Varying a nanobody against human JRKL

The target was the human protein Jerky protein homolog-like (JRKL). The site was a largely helical surface bordered by loops, and the binder was a 116-residue nanobody. Every structure here, and every verdict on whether a swap raised, lowered or preserved binding, was computed rather than measured.

The target sequence used: LQPEQIYNADETGLFWKCLPSRISVIKGKCTVPGHKSIEERVTIMCCANATGLHKLKLCVVGKAKKPRSFKSTDTLNLPVSYFSQKGAWMDLSIFRQWFDKIFVPQVREYLRSKGLQEKAVLLLDNSPTHPNENVLRSDDGQIFAKYLPPNVASLIQPSDQGVIATMKRNYRAGLLQNNLEEGNDLKSFWKKLTLLDALYEIAMAWNLVKPVTISRAW

The starting nanobody: QLQLVESGGGLVQAGGSMRLSCAASGSIFRHFMGWHRQAPGKQRELVAAISGGHTVYDDSVKGRFTISRDNTKNTVYLQMNSLKVEDTAVYYCARLEFGKDEYDYWGQGTQVTVSS

Here is the predicted structure of the unmutated complex.
Amino acid sequence: LQPEQIYNADETGLFWKCLPSRISVIKGKCTVPGHKSIEERVTIMCCANATGLHKLKLCVVGKAKKPRSFKSTDTLNLPVSYFSQKGAWMDLSIFRQWFDKIFVPQVREYLRSKGLQEKAVLLLDNSPTHPNENVLRSDDGQIFAKYLPPNVASLIQPSDQGVIATMKRNYRAGLLQNNLEEGNDLKSFWKKLTLLDALYEIAMAWNLVKPVTISRAW
Amino acid sequence: QLQLVESGGGLVQAGGSMRLSCAASGSIFRHFMGWHRQAPGKQRELVAAISGGHTVYDDSVKGRFTISRDNTKNTVYLQMNSLKVEDTAVYYCARLEFGKDEYDYWGQGTQVTVSS
């Protein structure tokens, strides 16, 4: 397999209404574990190939429901693939849907456009929220997932913290830039910020992550 | 009441280029602006969006399409290069006002037809 045929996905929580700690002088506003953080948190899954030239559309799991705008079939109008779940956690069903309906088709399209064989592996950490490897296969078996043993995963993968950290930094910078360019009161900005605004900002933040940042993380 | 008016659509041969414009009757400066398209029998899909200097593109158009904004004219553009028959659709300009939980304005649409 070529590096363009080797993919990795990893997950992170995002408290989408939180400012960077340097701006907030009131401790616990955005980092206090508990009731408030649960309602304002989403789970984000990043997926890219080893070259970083193919970054898949972000997968976002949130609590908010909208009948047609936030169903998986309506993600075409959003800059992310959005799923709804009671606790905003990734679960087995959502991961399977994403793999079958989003990952496999988008990987086939990309590899076809590069003249590569439509064969790929998705390398994952072993997690209770991920389905068994046996069900994470395309219909022809050519695109499939493989779980890394914990000792191997810790040595070769997690550079995911660097990529995720870069994306989160871009998210916070984008929010601040938009607010500062308008000269707005910072409190008014945060009161108005919606999940939909945050989905656009995080999608743009992901787009700003350079291929070299991703390839070096491998 | 903001109005969005698309223009620049028409017939073009595959491999060709076309530029769409979306003129707004009011300020679009702080808002997310997007181009969406709907092919016959398909759902409307996001093609590209812009906010500030940052952009996002659908995978199917990356490297071929460019979204841009002219703040002095309150106009958003979609430059479409290397057009394919699959790009045939009605193209809509849309705005998401900051603080809203749905797109609050849509244009009437402009037809783009790519012939082989």
């Amino acid at each position: 397999l070529q590096p363009e045929q080797i993919y990795n996905a990893d997950e992170t929580g995002l408290f989408w209404k939180c400012l960077p700690s340097r701006i907030s002088v009131i401790k616990g506003k955005c980092t206090v574990p508990g009731h408030k953080s649960i309602e304002e948190r989403v789970t984000i899954m990043c997926c890219a190939n080893a070259t970083g030239l193919h970054k898949l559309k972000l997968c976002v799991v949130g609590k908010a429901k909208k009948p047609r705008s936030f169903k998986s079939t309506d993600t075409l109008n959003l800059p992310v693939s959005y799923f709804s779940q009671k606790g905003a956690w990734m679960d087995l069903s959502i991961f399977r849907q994403w793999f079958d309906k989003i990952f496999v088709p988008q990987v086939r399209e990309y590899l076809r456009s590069k003249g590569l064989q439509e064969k790929a592996v998705l390398l994952l950490d072993n997690s209770p929220t991920h389905p068994n490897e046996n069900v994470l296969r395309s219909d022809d078996g050519q695109i499939f997932a493989k779980y890394l043993p914990p000792n191997v995963a810790s040595l070769i993968q997690p550079s995911d913290q660097g990529v995720i950290a870069t994306m989160k930094r871009n998210y916070r910078a984008g929010l601040l830039q938009n607010n500062l360019e308008e000269g707005n009161d910072l409190k008014s900005f945060w009161k108005k910020l919606t999940l939909l605004d945050a989905l656009y900002e995080i999608a743009m933040a992901w787009n700003l992550v350079k291929p070299v940042t991703i390839s070096r993380a491998w | 009441q903001l109005q969005l008016v698309e223009s620049g659509g028409g017939l073009v041969q595959a491999g060709g280029s076309m530029r769409l414009s979306c003129a707004a009757s009011g300020s679009i400066f702080r808002h997310f602006m997007g181009w969406h398209r709907q092919a016959p029998g398909k759902q409307r899909e996001l093609v590209a969006a812009i906010s500030g200097g940052h952009t996002v593109y659908d995978d199917s158009v990356k490297g071929r399409f460019t979204i841009s904004r002219d703040n002095t004219k309150n106009t958003v553009y979609l430059q479409m290069n290397s057009l394919k028959v699959e790009d045939t659709a009605v193209y809509y300009c849309a705005r998401l006002e900051f603080g809203k939980d749905e797109y609050d304005y849509w244009g009437q649409g402009t037809q783009v037809t790519v012939s082989s």

Numbering runs sequentially along each chain, without an antibody scheme. In the starting model, the nanobody's binding loops, CDR1 to CDR3, gathered around the target helix bearing Asp197, Tyr200, Glu201 and Met204, while its framework met target Leu76 and Asn77. Each variant was built on and compared with the baseline, meaning the best design so far.

With Y103H in place in CDR3, the binder was predicted to underperform the baseline by a wide margin. Tyr103 had rested against target Tyr200 and hydrogen-bonded to both that residue and the backbone of target Asn77. The histidine variant could not be placed reliably, perhaps because the shorter side chain could not bridge those parts of the site.

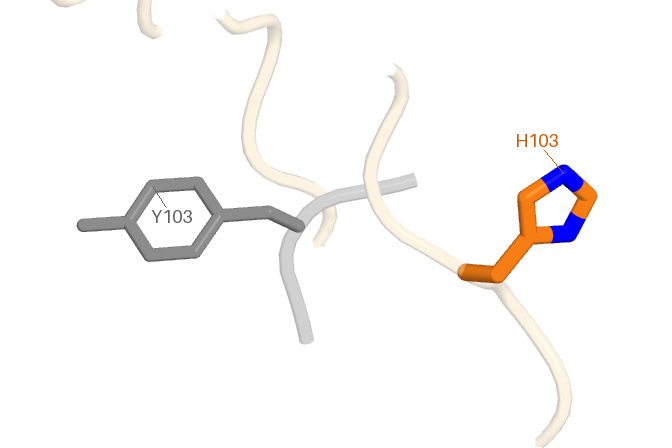
Y103H with the old binder laid onto the new pose, the old side chain gray and the new one orange; target residues, blue in these close-ups, are too distant to be drawn here. Each close-up shows one of several predicted models, with close polar atoms joined by dashes; the description keeps to bonds found in a majority of the models.

Carrying S51E in CDR2, the binder was predicted to bind far worse than the baseline. Ser51 had sat against target Met204, and with glutamate there was no trustworthy arrangement of the complex. A longer, charged side chain was probably a poor neighbor for the nonpolar methionine.

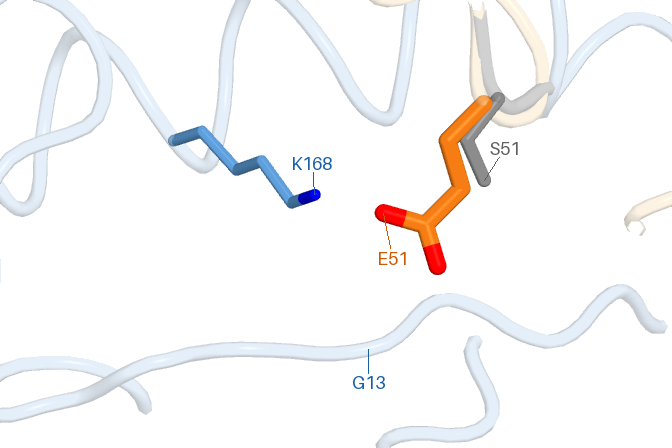
S51E with the old binder laid onto the new pose, showing target Gly13 and Lys168.

With F98M in CDR3, the binder was expected to bind less tightly. Phe98 had nestled among target Phe189, Lys192, Leu193 and Asp197. Methionine kept only Asp197 of these and reached toward target Asn178 and Glu182, while binder Tyr103 lost part of its hold. New salt bridges elsewhere apparently could not make up for the missing aromatic ring.

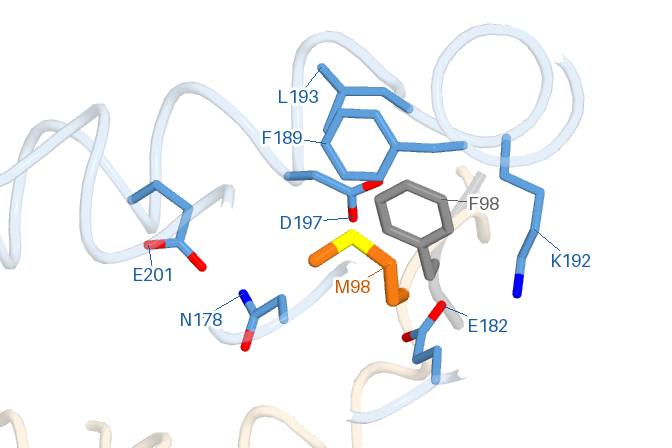
F98M among target residues including Asn178, Glu182, Phe189, Lys192, Leu193 and Asp197.

Relative to the baseline, G99N in CDR3 made the predicted interaction much weaker. The backbone of Gly99 had hydrogen-bonded to target Asp197. The variant gave no dependable structure to inspect, but glycine allows backbone shapes that other residues resist, and the loop may have needed one.

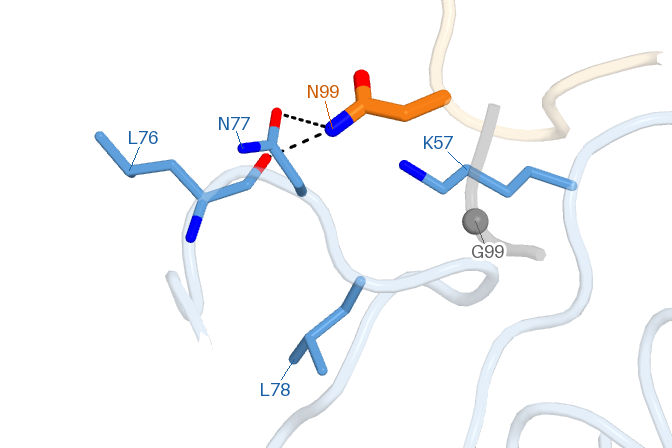
G99N with the old binder laid onto the new pose, showing target Lys57, Leu76, Asn77 and Leu78.

The R30G swap in CDR1 helped predicted binding. Arg30 had leaned on target Glu182 and formed a salt bridge with it, whereas glycine hardly reached that residue. The contacts did not explain the gain. R30G was carried forward into the baseline.

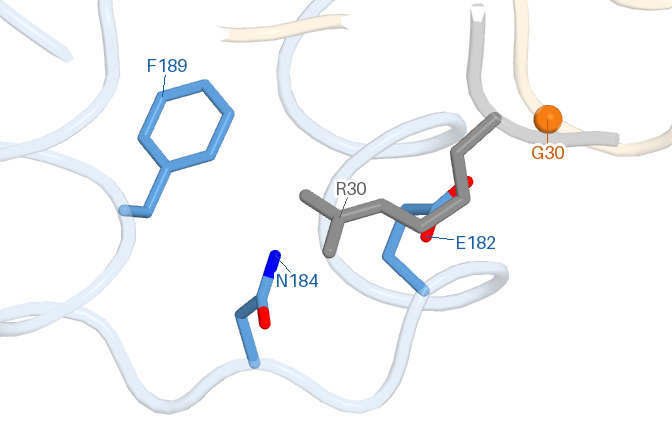
R30G beside target Glu182, Asn184 and Phe189.

For K100L in CDR3, the computed verdict was binding greatly weakened relative to the baseline. Lys100 had hydrogen-bonded to target Thr194 through its backbone, and the leucine variant's position on the target was uncertain. Leucine has the same backbone groups, so that bond alone did not account for the drop.

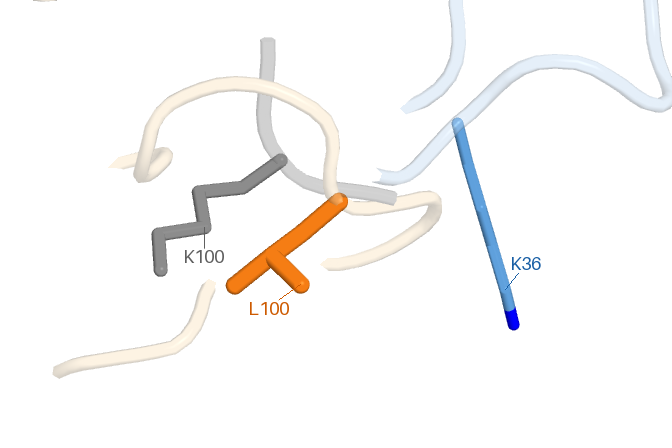
K100L with the old binder laid onto the new pose, showing target Lys36.

With F32K in place in CDR1, the binder was predicted to outperform the baseline. Phe32 had lain across target Asp197, Tyr200, Glu201 and Met204. Lysine kept the Tyr200 contact and formed a salt bridge with Glu201, and binder Arg44 came to rest on target Asn77. A positive charge plausibly suited this acidic stretch better than a neutral ring did. F32K joined the baseline.

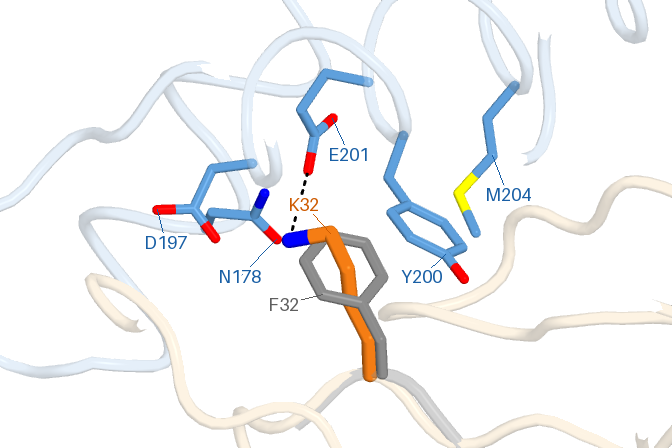
F32K with target Asn178, Asp197, Tyr200, Glu201 and Met204.

Carrying G30K in CDR1 and H54K in CDR2, the binder was predicted to bind much like the baseline. Lys30 hydrogen-bonded to the backbone of target Glu181, a residue the glycine had only grazed. Lys54 kept the histidine's contacts with target Met204 and Leu208 and added a salt bridge to target Glu201. However, binder Lys32 lost its own bridge to Glu201, and binder Asp59 lost a hydrogen bond to the target's His54. Gains and losses may have canceled, and neither swap was kept.

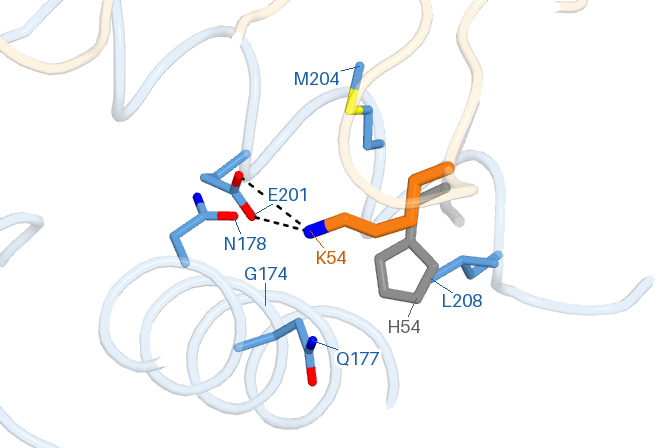
H54K near target residues including Glu201, Met204 and Leu208.

With A49M in CDR2, the binder was expected to bind far less tightly. Ala49 had pressed its methyl group against target Tyr200, which binder Leu96 and Tyr103 also contacted. No reliable complex emerged with methionine, which probably needed more room than this crowded spot offered.

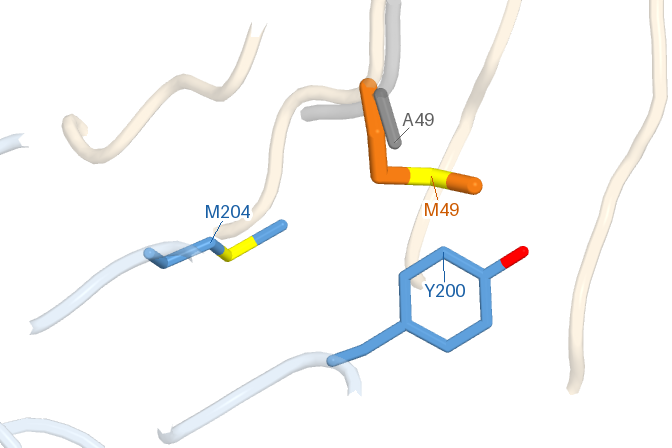
A49M beside target Tyr200 and Met204.

Relative to the baseline, K32Q in CDR1 together with I50Y in CDR2 made the predicted interaction much weaker. Lys32 had paired with target Glu201, while Ile50 had only brushed target Met204. The new contacts were too uncertain to read. The lost charge, the added bulk or both could have been responsible.

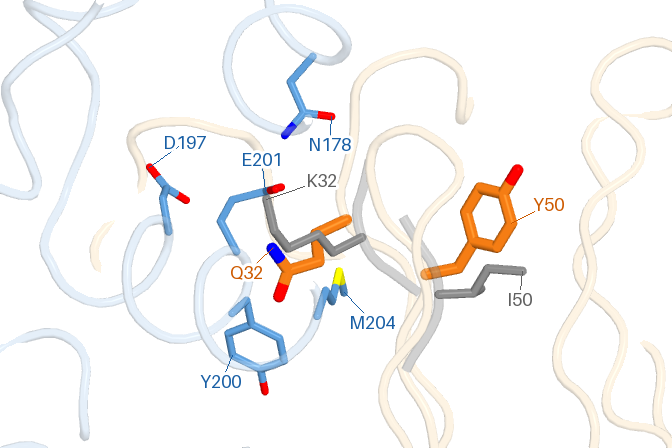
K32Q and I50Y with target Asn178, Asp197, Tyr200, Glu201 and Met204.

The paired CDR2 swaps H54R and V56Y helped predicted binding. Arg54 retained the contacts with target Met204 and Leu208, reached Gly174 and formed a salt bridge with Glu201, this time with binder Lys32 keeping its own. Val56 had touched target Ala203 and Met204, whereas Tyr56 lay against Pro79 in a target loop, and aromatic rings often sit well on proline. This variant could not apportion the credit, and both swaps entered the baseline.

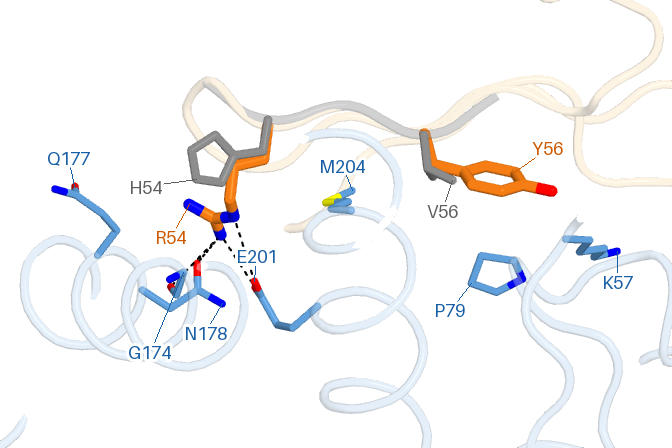
H54R and V56Y with target residues including Pro79, Gly174, Glu201 and Met204.

For R54S, the computed verdict was binding essentially unchanged from the baseline. Serine touched only target Met204, giving up the salt bridge and the contacts with Gly174 and Leu208, while binder Tyr56 picked up a contact with Met204. Arginine therefore seemed dispensable. That pointed toward Tyr56 as a source of the preceding gain, although removing the histidine might also have mattered. The baseline kept Arg54.

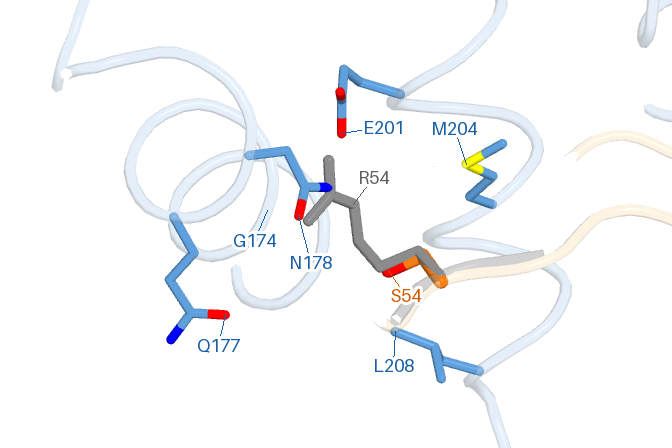
R54S near target residues including Gly174, Glu201, Met204 and Leu208.

With S51K in CDR2 and G99Q in CDR3 in place, the binder was predicted to fall far short of the baseline. Lys51 still touched target Met204, and it added a hydrogen bond to target Asn178 and a salt bridge to Glu182. Gln99 lost the glycine's backbone bond to target Asp197 and merely skimmed Glu182 and Lys192, and binder Glu45 came away from target Leu76. Neither swap could be blamed alone, but the result agreed with S51E and G99N in suggesting that these positions preferred small residues.

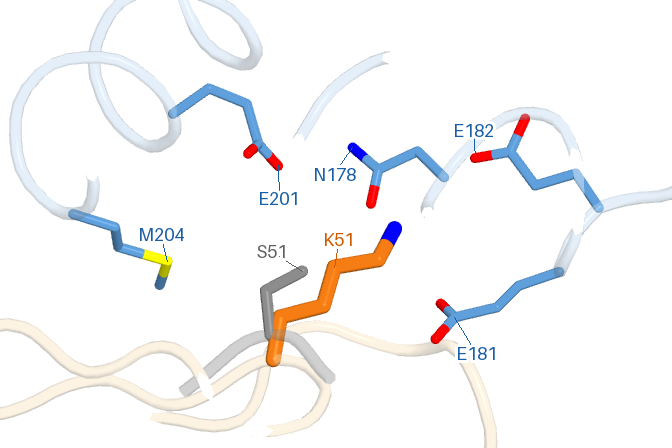
S51K with target Asn178, Glu181, Glu182, Glu201 and Met204.

Carrying K32R in CDR1, the binder was predicted to bind about as well as the baseline. Arginine preserved the contact with target Tyr200 and the salt bridge to Glu201, and it also bridged to Asp197 and touched Met204. The extra contacts brought no clear benefit, suggesting that either positive side chain would serve. Lys32 stayed.

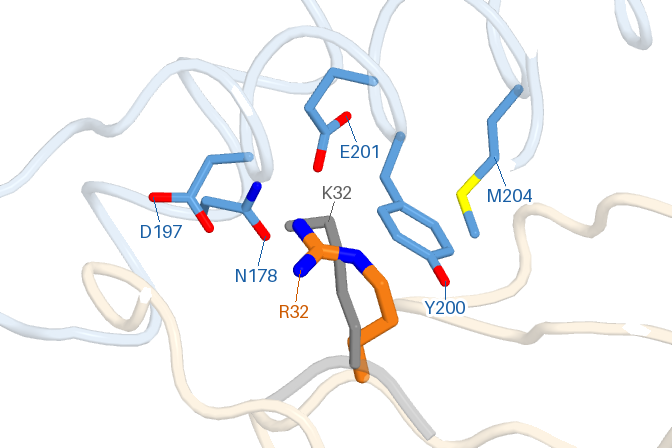
K32R with target Asn178, Asp197, Tyr200, Glu201 and Met204.

The best design overall carried R30G, F32K, H54R and V56Y, and it was predicted to bind far better than the starting nanobody.

Its sequence: QLQLVESGGGLVQAGGSMRLSCAASGSIFGHKMGWHRQAPGKQRELVAAISGGRTYYDDSVKGRFTISRDNTKNTVYLQMNSLKVEDTAVYYCARLEFGKDEYDYWGQGTQVTVSS

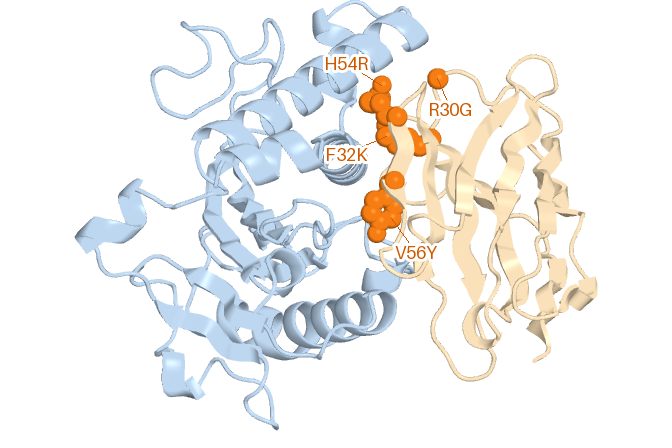
The whole final complex, with the target pale blue, the binder pale orange and the side chains that differ from the start as orange spheres.

Taken together, the predictions favored a binder that fitted closely around target Tyr200 and Met204 and offered a positive charge to the acidic residues beside them. On the binder, that meant tyrosine at 103, phenylalanine at 98 for the patch around target Phe189 and Leu193, and lysine or arginine at 32. Tyrosine at 56, near target Pro79, did well alongside either arginine or serine at 54, and glycine was preferred to arginine at 30. Binder framework residues His36 and Leu46 hydrogen-bonded to target Asn77 and Leu76, respectively, though neither was varied.

The predictions also favored keeping binder Ala49, Ser51 and Gly99 small and leaving Lys100 in place. The changes to avoid were added bulk at those small positions, leucine at 100, and trading Phe98 for methionine or Tyr103 for histidine. An extra salt bridge was not, by itself, a sign of better predicted binding.